The target is an ArsR family transcriptional regulator from Anaerolineales.

Target sequence: MTQIQNEYTTSAVVFQLLAHPYRLQILDELRRGDACVCHLQAVLGRTQAYVSQQLRILREADVVIDEKDGLNVYYRIVNPHILQLMEVLMGQAKPSRSVPACPCPRCTEEEVCCN

Starting antibody Fv, numbered sequentially along each chain: VH: QVQLVQSGAEVKKPGSSVKVSCKASGYNITSKMTHWVRQAPGQGLEWIGYIYPEFNAIEYNQKFKDKATITADESTNTAYMELSSLRSEDTAVYYCARGFFGMHYWGQGTLVTVSS VL: DIQMTQSPSTLSASVGDRVTITCSASSSLITIHWYQQKPGKAPKLLIYTVTNLHSGVPARFSGSGSGTEFTLTISSLQPDDFATYYCHQDDSSPFTFGQGTKVEVK

Computed backbone of the complex, before any changes:
Amino acid sequence: MTQIQNEYTTSAVVFQLLAHPYRLQILDELRRGDACVCHLQAVLGRTQAYVSQQLRILREADVVIDEKDGLNVYYRIVNPHILQLMEVLMGQAKPSRSVPACPCPRCTEEEVCCN
Amino acid sequence: QVQLVQSGAEVKKPGSSVKVSCKASGYNITSKMTHWVRQAPGQGLEWIGYIYPEFNAIEYNQKFKDKATITADESTNTAYMELSSLRSEDTAVYYCARGFFGMHYWGQGTLVTVSS
Amino acid sequence: DIQMTQSPSTLSASVGDRVTITCSASSSLITIHWYQQKPGKAPKLLIYTVTNLHSGVPARFSGSGSGTEFTLTISSLQPDDFATYYCHQDDSSPFTFGQGTKVEVK
Repeated sequence: MTQIQNEYTTSAVVFQLLAHPYRLQILDELRRGDACVCHLQAVLGRTQAYVSQQLRILREADVVIDEKDGLNVYYRIVNPHILQLMEVLMGQAKPSRSVPACPCPRCTEEEVCCN
Repeated sequence: QVQLVQSGAEVKKPGSSVKVSCKASGYNITSKMTHWVRQAPGQGLEWIGYIYPEFNAIEYNQKFKDKATITADESTNTAYMELSSLRSEDTAVYYCARGFFGMHYWGQGTLVTVSS
Repeated sequence: DIQMTQSPSTLSASVGDRVTITCSASSSLITIHWYQQKPGKAPKLLIYTVTNLHSGVPARFSGSGSGTEFTLTISSLQPDDFATYYCHQDDSSPFTFGQGTKVEVK
């Protein structure tokens, strides 16, 4: 295994986490508010298995956490470095939007917004 | 559940080496960052380095780069730290810990005593 | 290296007291973490990334701060909270810890 052994290694890992279009799209959506897998699936237009795989990578790197709320699981960004980097590169998070194909409680019109 | 179990206490003579193991259960060690941290008797915590196999990443505190060697073995789900050229100042409890942003889970610690 | 200085080094308190521990960094930080350690035991994560409670940590613990000044607050001290507390930064290599704050029975 070729290993990077210098003080820039940790920063390089952070950029590797961001160097993927669908992970960027997931993170951009999560900046708008916490979201379940079905919300992210509808936004990305990819299978549940694919979205869950990308979320696993982010969760195992401690970028996001998952929280159970009733029968649903929601994801939230917990890493402020990621949030700051995305703001620099992509601007401020846009407002929450409805996702008609997602039935989860936070994405229905029964709530004012998806938290 | 997530657990890190370290090898037992060691008593070593100056000039020798020691290899401390940290066996992970409840997750794949390649998918997480594993740190090594030391605590000398009555002292605070000092970061030694980490390994993150999925990203081929390893980093050492410059103070320890010629003292410590950190490795991981996916087949046994175990991280290792080897300390070389031991001196009495190396007497400490050595911890492994998992986490990229904060150290979320810790091993129980391994006391390494270096005495003549 | 970023130096992390905790204040106070030792704090005497009674059950029920509000306890505040500060951590000052020699350079501006985005993130810090807080750990609790009891004698003969490994450290235990309390709060990560300034404000997030680790799983299983009681709600009486909270974190705040930004820039170079961060605080850990215990809103109502309990008998289980007498321990040593450490702040920790992993923004910049080498990763460093504060010297610790021992919270002991008054």

All structures and effects on binding described here are computed predictions, not laboratory measurements.

In the mutant with heavy-chain K32H and light-chain F95N, predicted recognition of the target improves over the starting design. Heavy-chain His32 keeps the lysine's packing and hydrogen bond to the backbone of target Glu60, but gives up the salt bridge to target Asp62. Light-chain Asn95 loses the phenylalanine's contact with target Thr10. These losses do not explain the gain. Both substitutions enter the baseline, the best design so far.

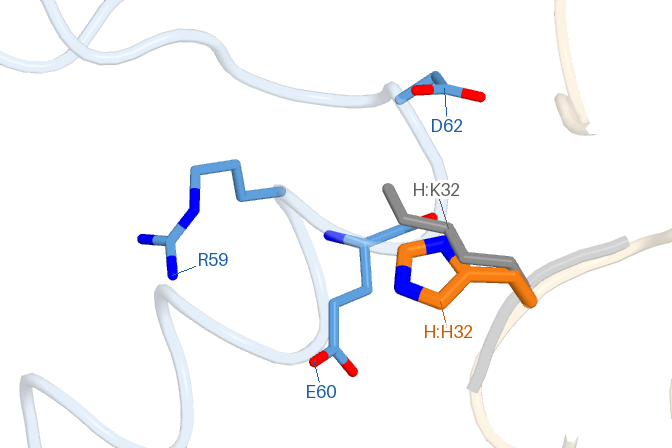
Heavy-chain K32H near target Glu60 and Asp62, with the old side chain gray, the new one orange and the target blue. In every panel, a dashed line is a polar contact in that particular model; only those that persist from model to model count as bonds in the text.

With heavy-chain H32Y and F100I and light-chain N52D, predicted binding suffers greatly, and the baseline stands. The mutant has no reliable pose. Baseline heavy-chain Phe100 lies across target Thr10, Val13, Val14, Leu17 and Ala61, a largely nonpolar helical patch that isoleucine may cover poorly. The other substitutions could also disturb contacts with target Glu60 and Arg76.

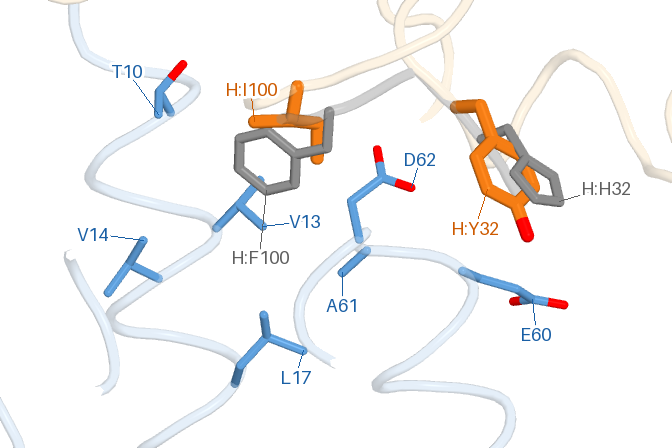
Heavy-chain F100I and H32Y with target Val13, Val14, Leu17 and Glu60.

It seems that heavy-chain G99I and F100S with light-chain S93K are very unfavorable to modelled binding, and none is kept. The complex cannot be placed with confidence. Serine probably leaves the nonpolar patch uncovered, while isoleucine may crowd the loop near target Asp62. Any attraction between light-chain Lys93 and target Glu7 appears insufficient to compensate.

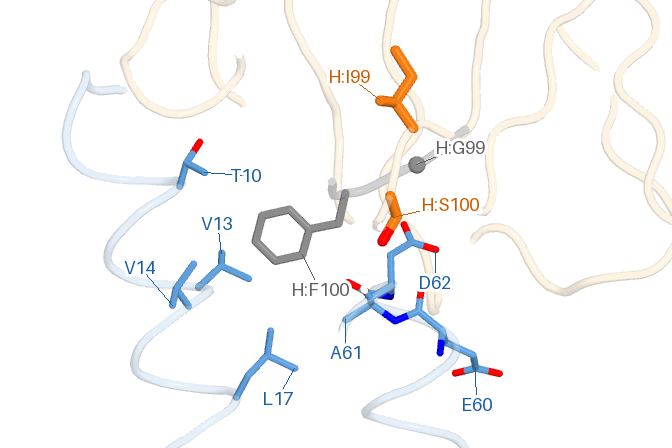
Heavy-chain F100S and G99I, laid onto the baseline pose, with target Val13, Leu17 and Asp62.

With heavy-chain N56D and light-chain V50T and N95F, expected affinity falls far below the baseline, which is retained. No dependable pose emerges. Heavy-chain Asn56 makes a backbone-to-backbone hydrogen bond with target Ile4, whereas neither light-chain position has a steady contact. The aspartate is therefore a plausible cause, though it is not isolated.

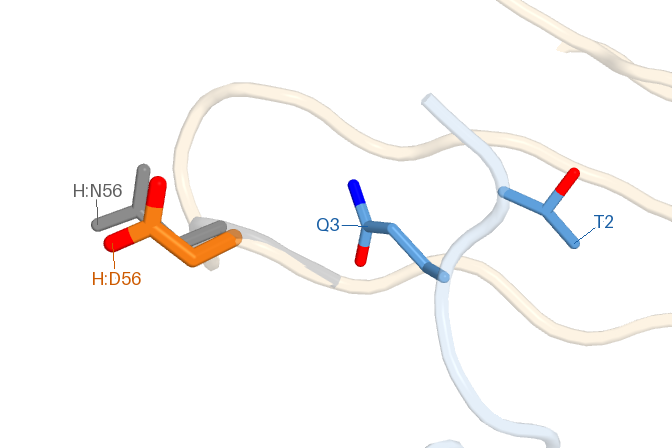
Heavy-chain N56D beside target Thr2 and Gln3.

In the heavy-chain Y50W, Y52I and E59Y mutant, predicted recognition is far poorer, so the baseline holds. There, heavy-chain Tyr50 and Glu59 both hydrogen bond to target Thr10, and heavy-chain Tyr52 rests against target Val13. Bulkier rings may disrupt the polar arrangement around the threonine, but the mutant's pose is too uncertain to confirm this.

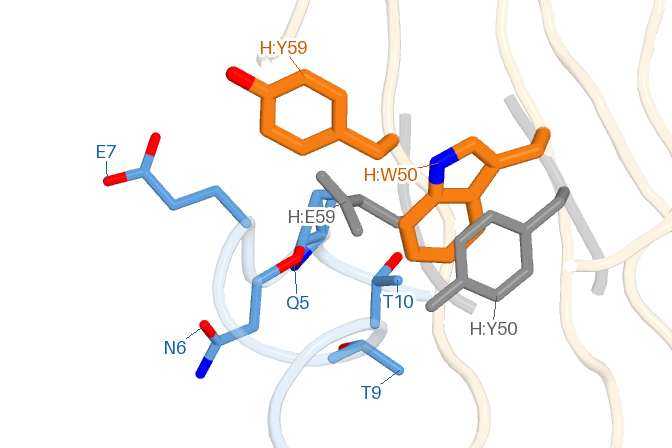
Heavy-chain E59Y and Y50W with target Glu7, Thr9 and Thr10.

For heavy-chain H32R and N56D, computed binding suffers severely, and both are dropped. Arginine reproduces the histidine's contacts with target Glu60. Heavy-chain Asp56, however, loses the backbone hydrogen bond to target Ile4 and only grazes Gln3. Both mutants carrying this aspartate fare badly, suggesting that it suits the target's N-terminal segment poorly, although the arginine may contribute.

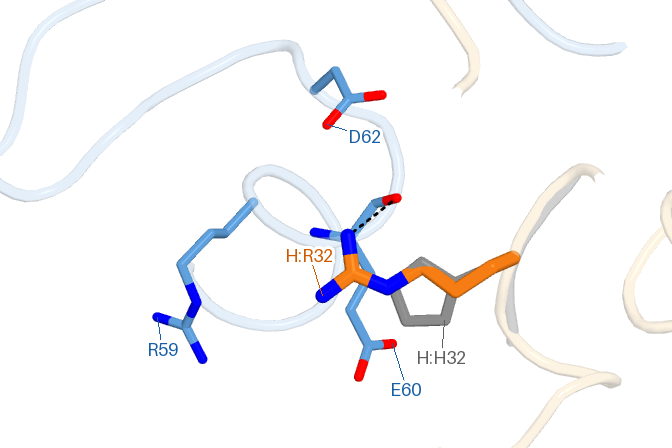
Heavy-chain H32R with target Arg59, Glu60 and Asp62.

Heavy-chain N56T and F100R, placed in the baseline, seem highly unfavorable to predicted binding and are not adopted. No trustworthy pose results. Arginine would put a charge on the nonpolar patch beneath heavy-chain Phe100, which is probably costly, and the branched threonine could alter the backbone that pairs with target Ile4.

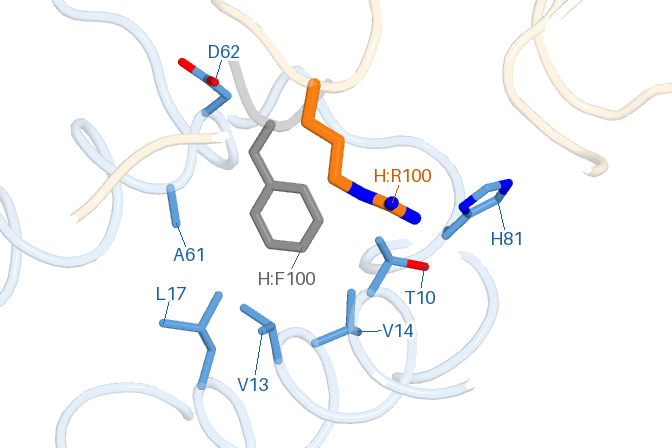
Heavy-chain F100R with target Val13, Val14, Leu17 and Asp62.

With heavy-chain E54R and I58L and light-chain Y48R, predicted affinity increases relative to the baseline. Heavy-chain Arg54 replaces a like-charge encounter with target Glu60 by a salt bridge, though it lies near target Arg56. Heavy-chain Leu58 keeps the backbone bond to target Ile4 but loses Gln5. Light-chain Arg48 still touches target Val78, and adds packing on Asp62 and a hydrogen bond to its backbone. Better matching of these acidic residues plausibly outweighs losses elsewhere, including the hydrogen bond from light-chain Thr49 to target Val78. All three substitutions carry forward.

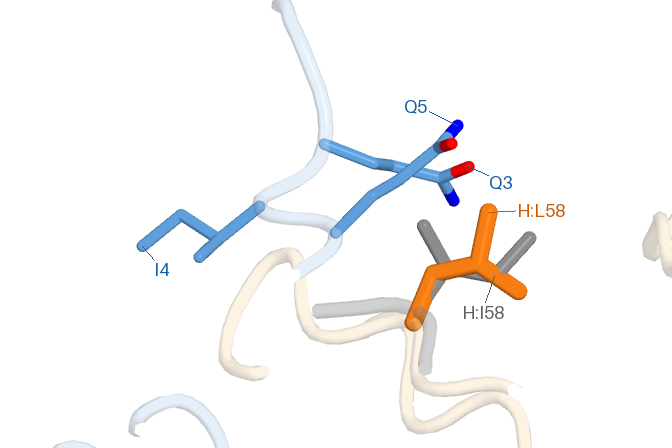
Heavy-chain I58L beside target Gln3, Ile4 and Gln5.

In the heavy-chain I51L, N56M and A57H mutant, modelled recognition is much poorer than in the baseline, which stays. Heavy-chain His57 packs against target Ile4, Thr9, Ala12 and Val13 and hydrogen bonds to Gln16 and the Thr9 backbone, where alanine made only glancing contact. Heavy-chain Met56 trades hydrogen bonds to the backbone of target Thr2 and Gln3 for packing on Met1 and Thr2, while heavy-chain Leu51 changes little. Losing the asparagine may matter, but the richer contacts do not readily explain the drop.

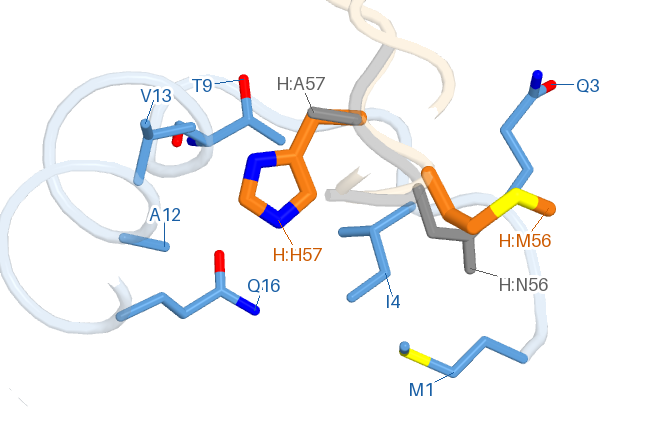
Heavy-chain A57H and N56M with target Met1, Ile4, Thr9, Val13 and Gln16.

With heavy-chain M33A and light-chain T31S and R48Y, predicted binding improves, and all three join the baseline. The restored light-chain Tyr48 keeps target Val78 and releases Asp62, which now gains packing and a backbone hydrogen bond from heavy-chain Phe101. Light-chain Thr49 recovers its bond to the target Val78 backbone, while light-chain Ser31 loosens contact with target Pro80. Heavy-chain position 33 has no steady target contact either way, so any effect there is presumably indirect. The loops may simply seat better, and no single substitution can be credited.

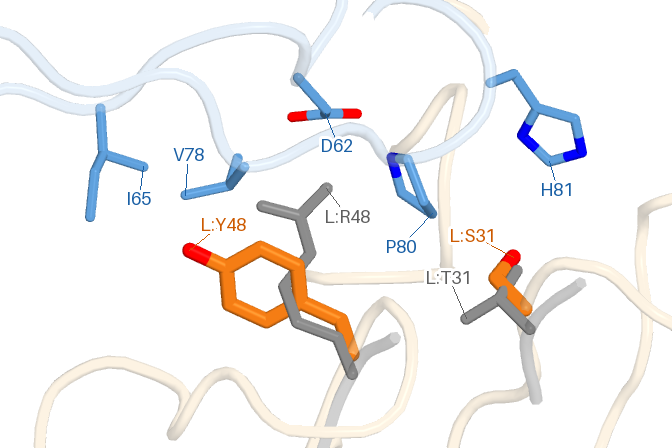
Light-chain R48Y and T31S with target Asp62, Val78 and Pro80.

It seems that heavy-chain F100Y and H104Y with light-chain Y48I are strongly unfavorable to computed binding, leaving the baseline unchanged. Heavy-chain Tyr100 gains a hydrogen bond to the target Thr10 backbone but loses Val14 and Leu17, suggesting that even an added hydroxyl shifts the ring. Light-chain Ile48 no longer holds target Val78, while heavy-chain Tyr104 meets target Asp62 as histidine does.

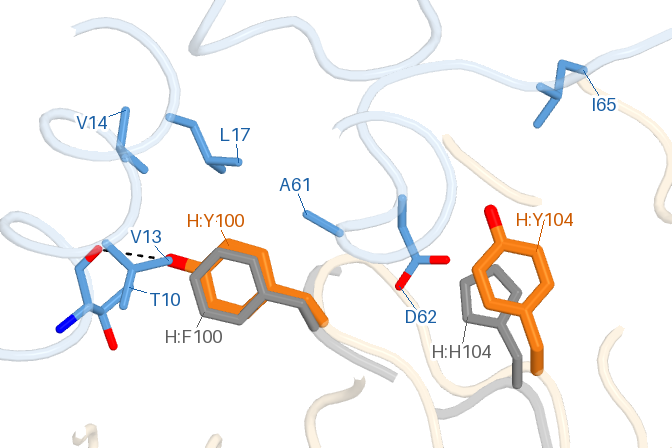
Heavy-chain F100Y and H104Y with target Thr10, Val14, Leu17 and Asp62.

With heavy-chain S31E, F101I and H104Y, expected affinity decreases sharply, and the baseline is kept. Heavy-chain Glu31 brings a negative charge close to target Glu60, whose salt bridge with heavy-chain Arg54 disappears. Heavy-chain Ile101 retains target Asp62 and Asn79 but loses Val14 and Val63, and heavy-chain Tyr104 only brushes target Asp62. Repulsion and reduced packing may both contribute.

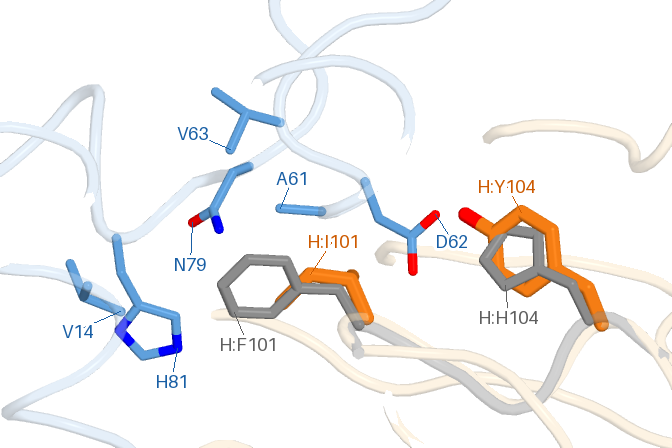
Heavy-chain F101I and H104Y with target Val14, Asp62, Val63 and Asn79.

In the heavy-chain H32K and L58I mutant, predicted recognition is far poorer, and neither reversion is kept. Baseline heavy-chain His32 engages target Glu60, and heavy-chain Leu58 now only skims target Thr9. The mutant finds no convincing pose, although both its restored residues contact the target in the starting design. Their value appears to depend on the surrounding substitutions.

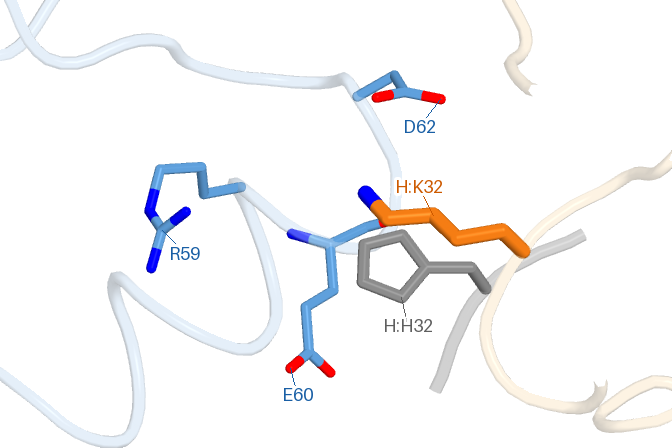
Heavy-chain H32K with target Arg59, Glu60 and Asp62.

For heavy-chain Y52S with light-chain I30T and Y48W, modelled binding suffers heavily, and the baseline remains. Heavy-chain Ser52 loses target Val13, light-chain Thr30 loses target Gln84, and heavy-chain Phe100 slips off target Thr10 and Val14. Light-chain Trp48 adds packing on target Asp62 and Ile65, apparently too little to offset the thinner coverage of the helices.

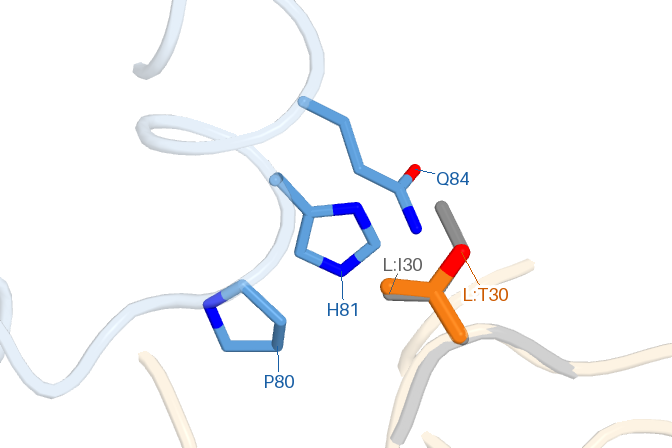
Light-chain I30T with target Pro80, His81 and Gln84.

Heavy-chain F100I and G102N with light-chain Y48I seem very unfavorable to predicted binding and are not carried forward. The pose is unresolved. The isoleucines remove aromatic rings from the nonpolar patch and from target Val78, and asparagine may crowd the loop where glycine approaches target Asp62.

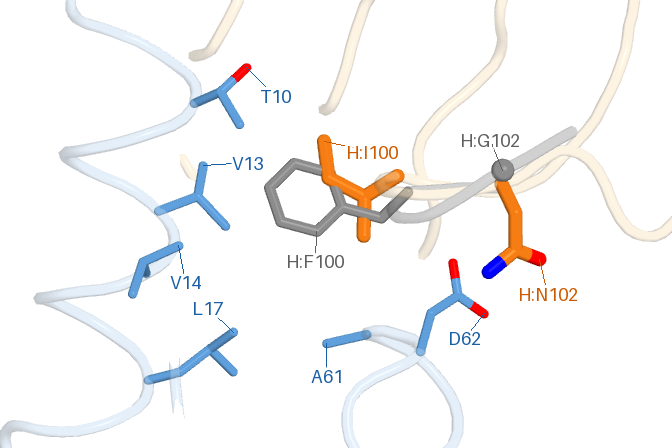
Heavy-chain F100I and G102N with target Val13, Val14, Leu17 and Asp62.

The best design overall carries heavy-chain K32H, M33A, E54R and I58L with light-chain T31S and F95N. Its interface is confidently modelled, and it is predicted to bind far better than the starting design.

Final sequence: VH: QVQLVQSGAEVKKPGSSVKVSCKASGYNITSHATHWVRQAPGQGLEWIGYIYPRFNALEYNQKFKDKATITADESTNTAYMELSSLRSEDTAVYYCARGFFGMHYWGQGTLVTVSS VL: DIQMTQSPSTLSASVGDRVTITCSASSSLISIHWYQQKPGKAPKLLIYTVTNLHSGVPARFSGSGSGTEFTLTISSLQPDDFATYYCHQDDSSPNTFGQGTKVEVK

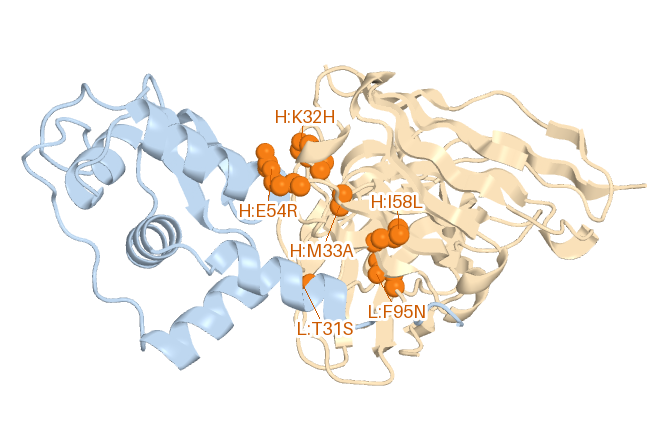
The final complex, with the target pale blue, the binder pale orange and side chains that differ from the start as orange spheres.

The predictions favor an aromatic core, with heavy-chain Phe100, Phe55 and Tyr52 covering the target helix around Val13, and heavy-chain Phe101 reaching target Val14, Asp62, Val63 and Asn79. Around it, they favor heavy-chain His32 and a positive Arg54 at target Glu60, and hydrogen-bonding heavy-chain Tyr50 and Glu59 at target Thr10. Light-chain Ile30, Tyr48 and Thr49 supply packing from target Val78 to Gln84, while polar light-chain Asn52 and Asp91 bond to target Arg76 and His81, respectively.

The predictions disfavor every mutant that replaces heavy-chain Phe100 or Asn56, although the latter is not among the final contacts. They also argue against adding negative charge beside target Glu60, shrinking the core aromatics, or counting on extra contacts alone. Because every mutant combines substitutions, these preferences at individual positions remain inferences.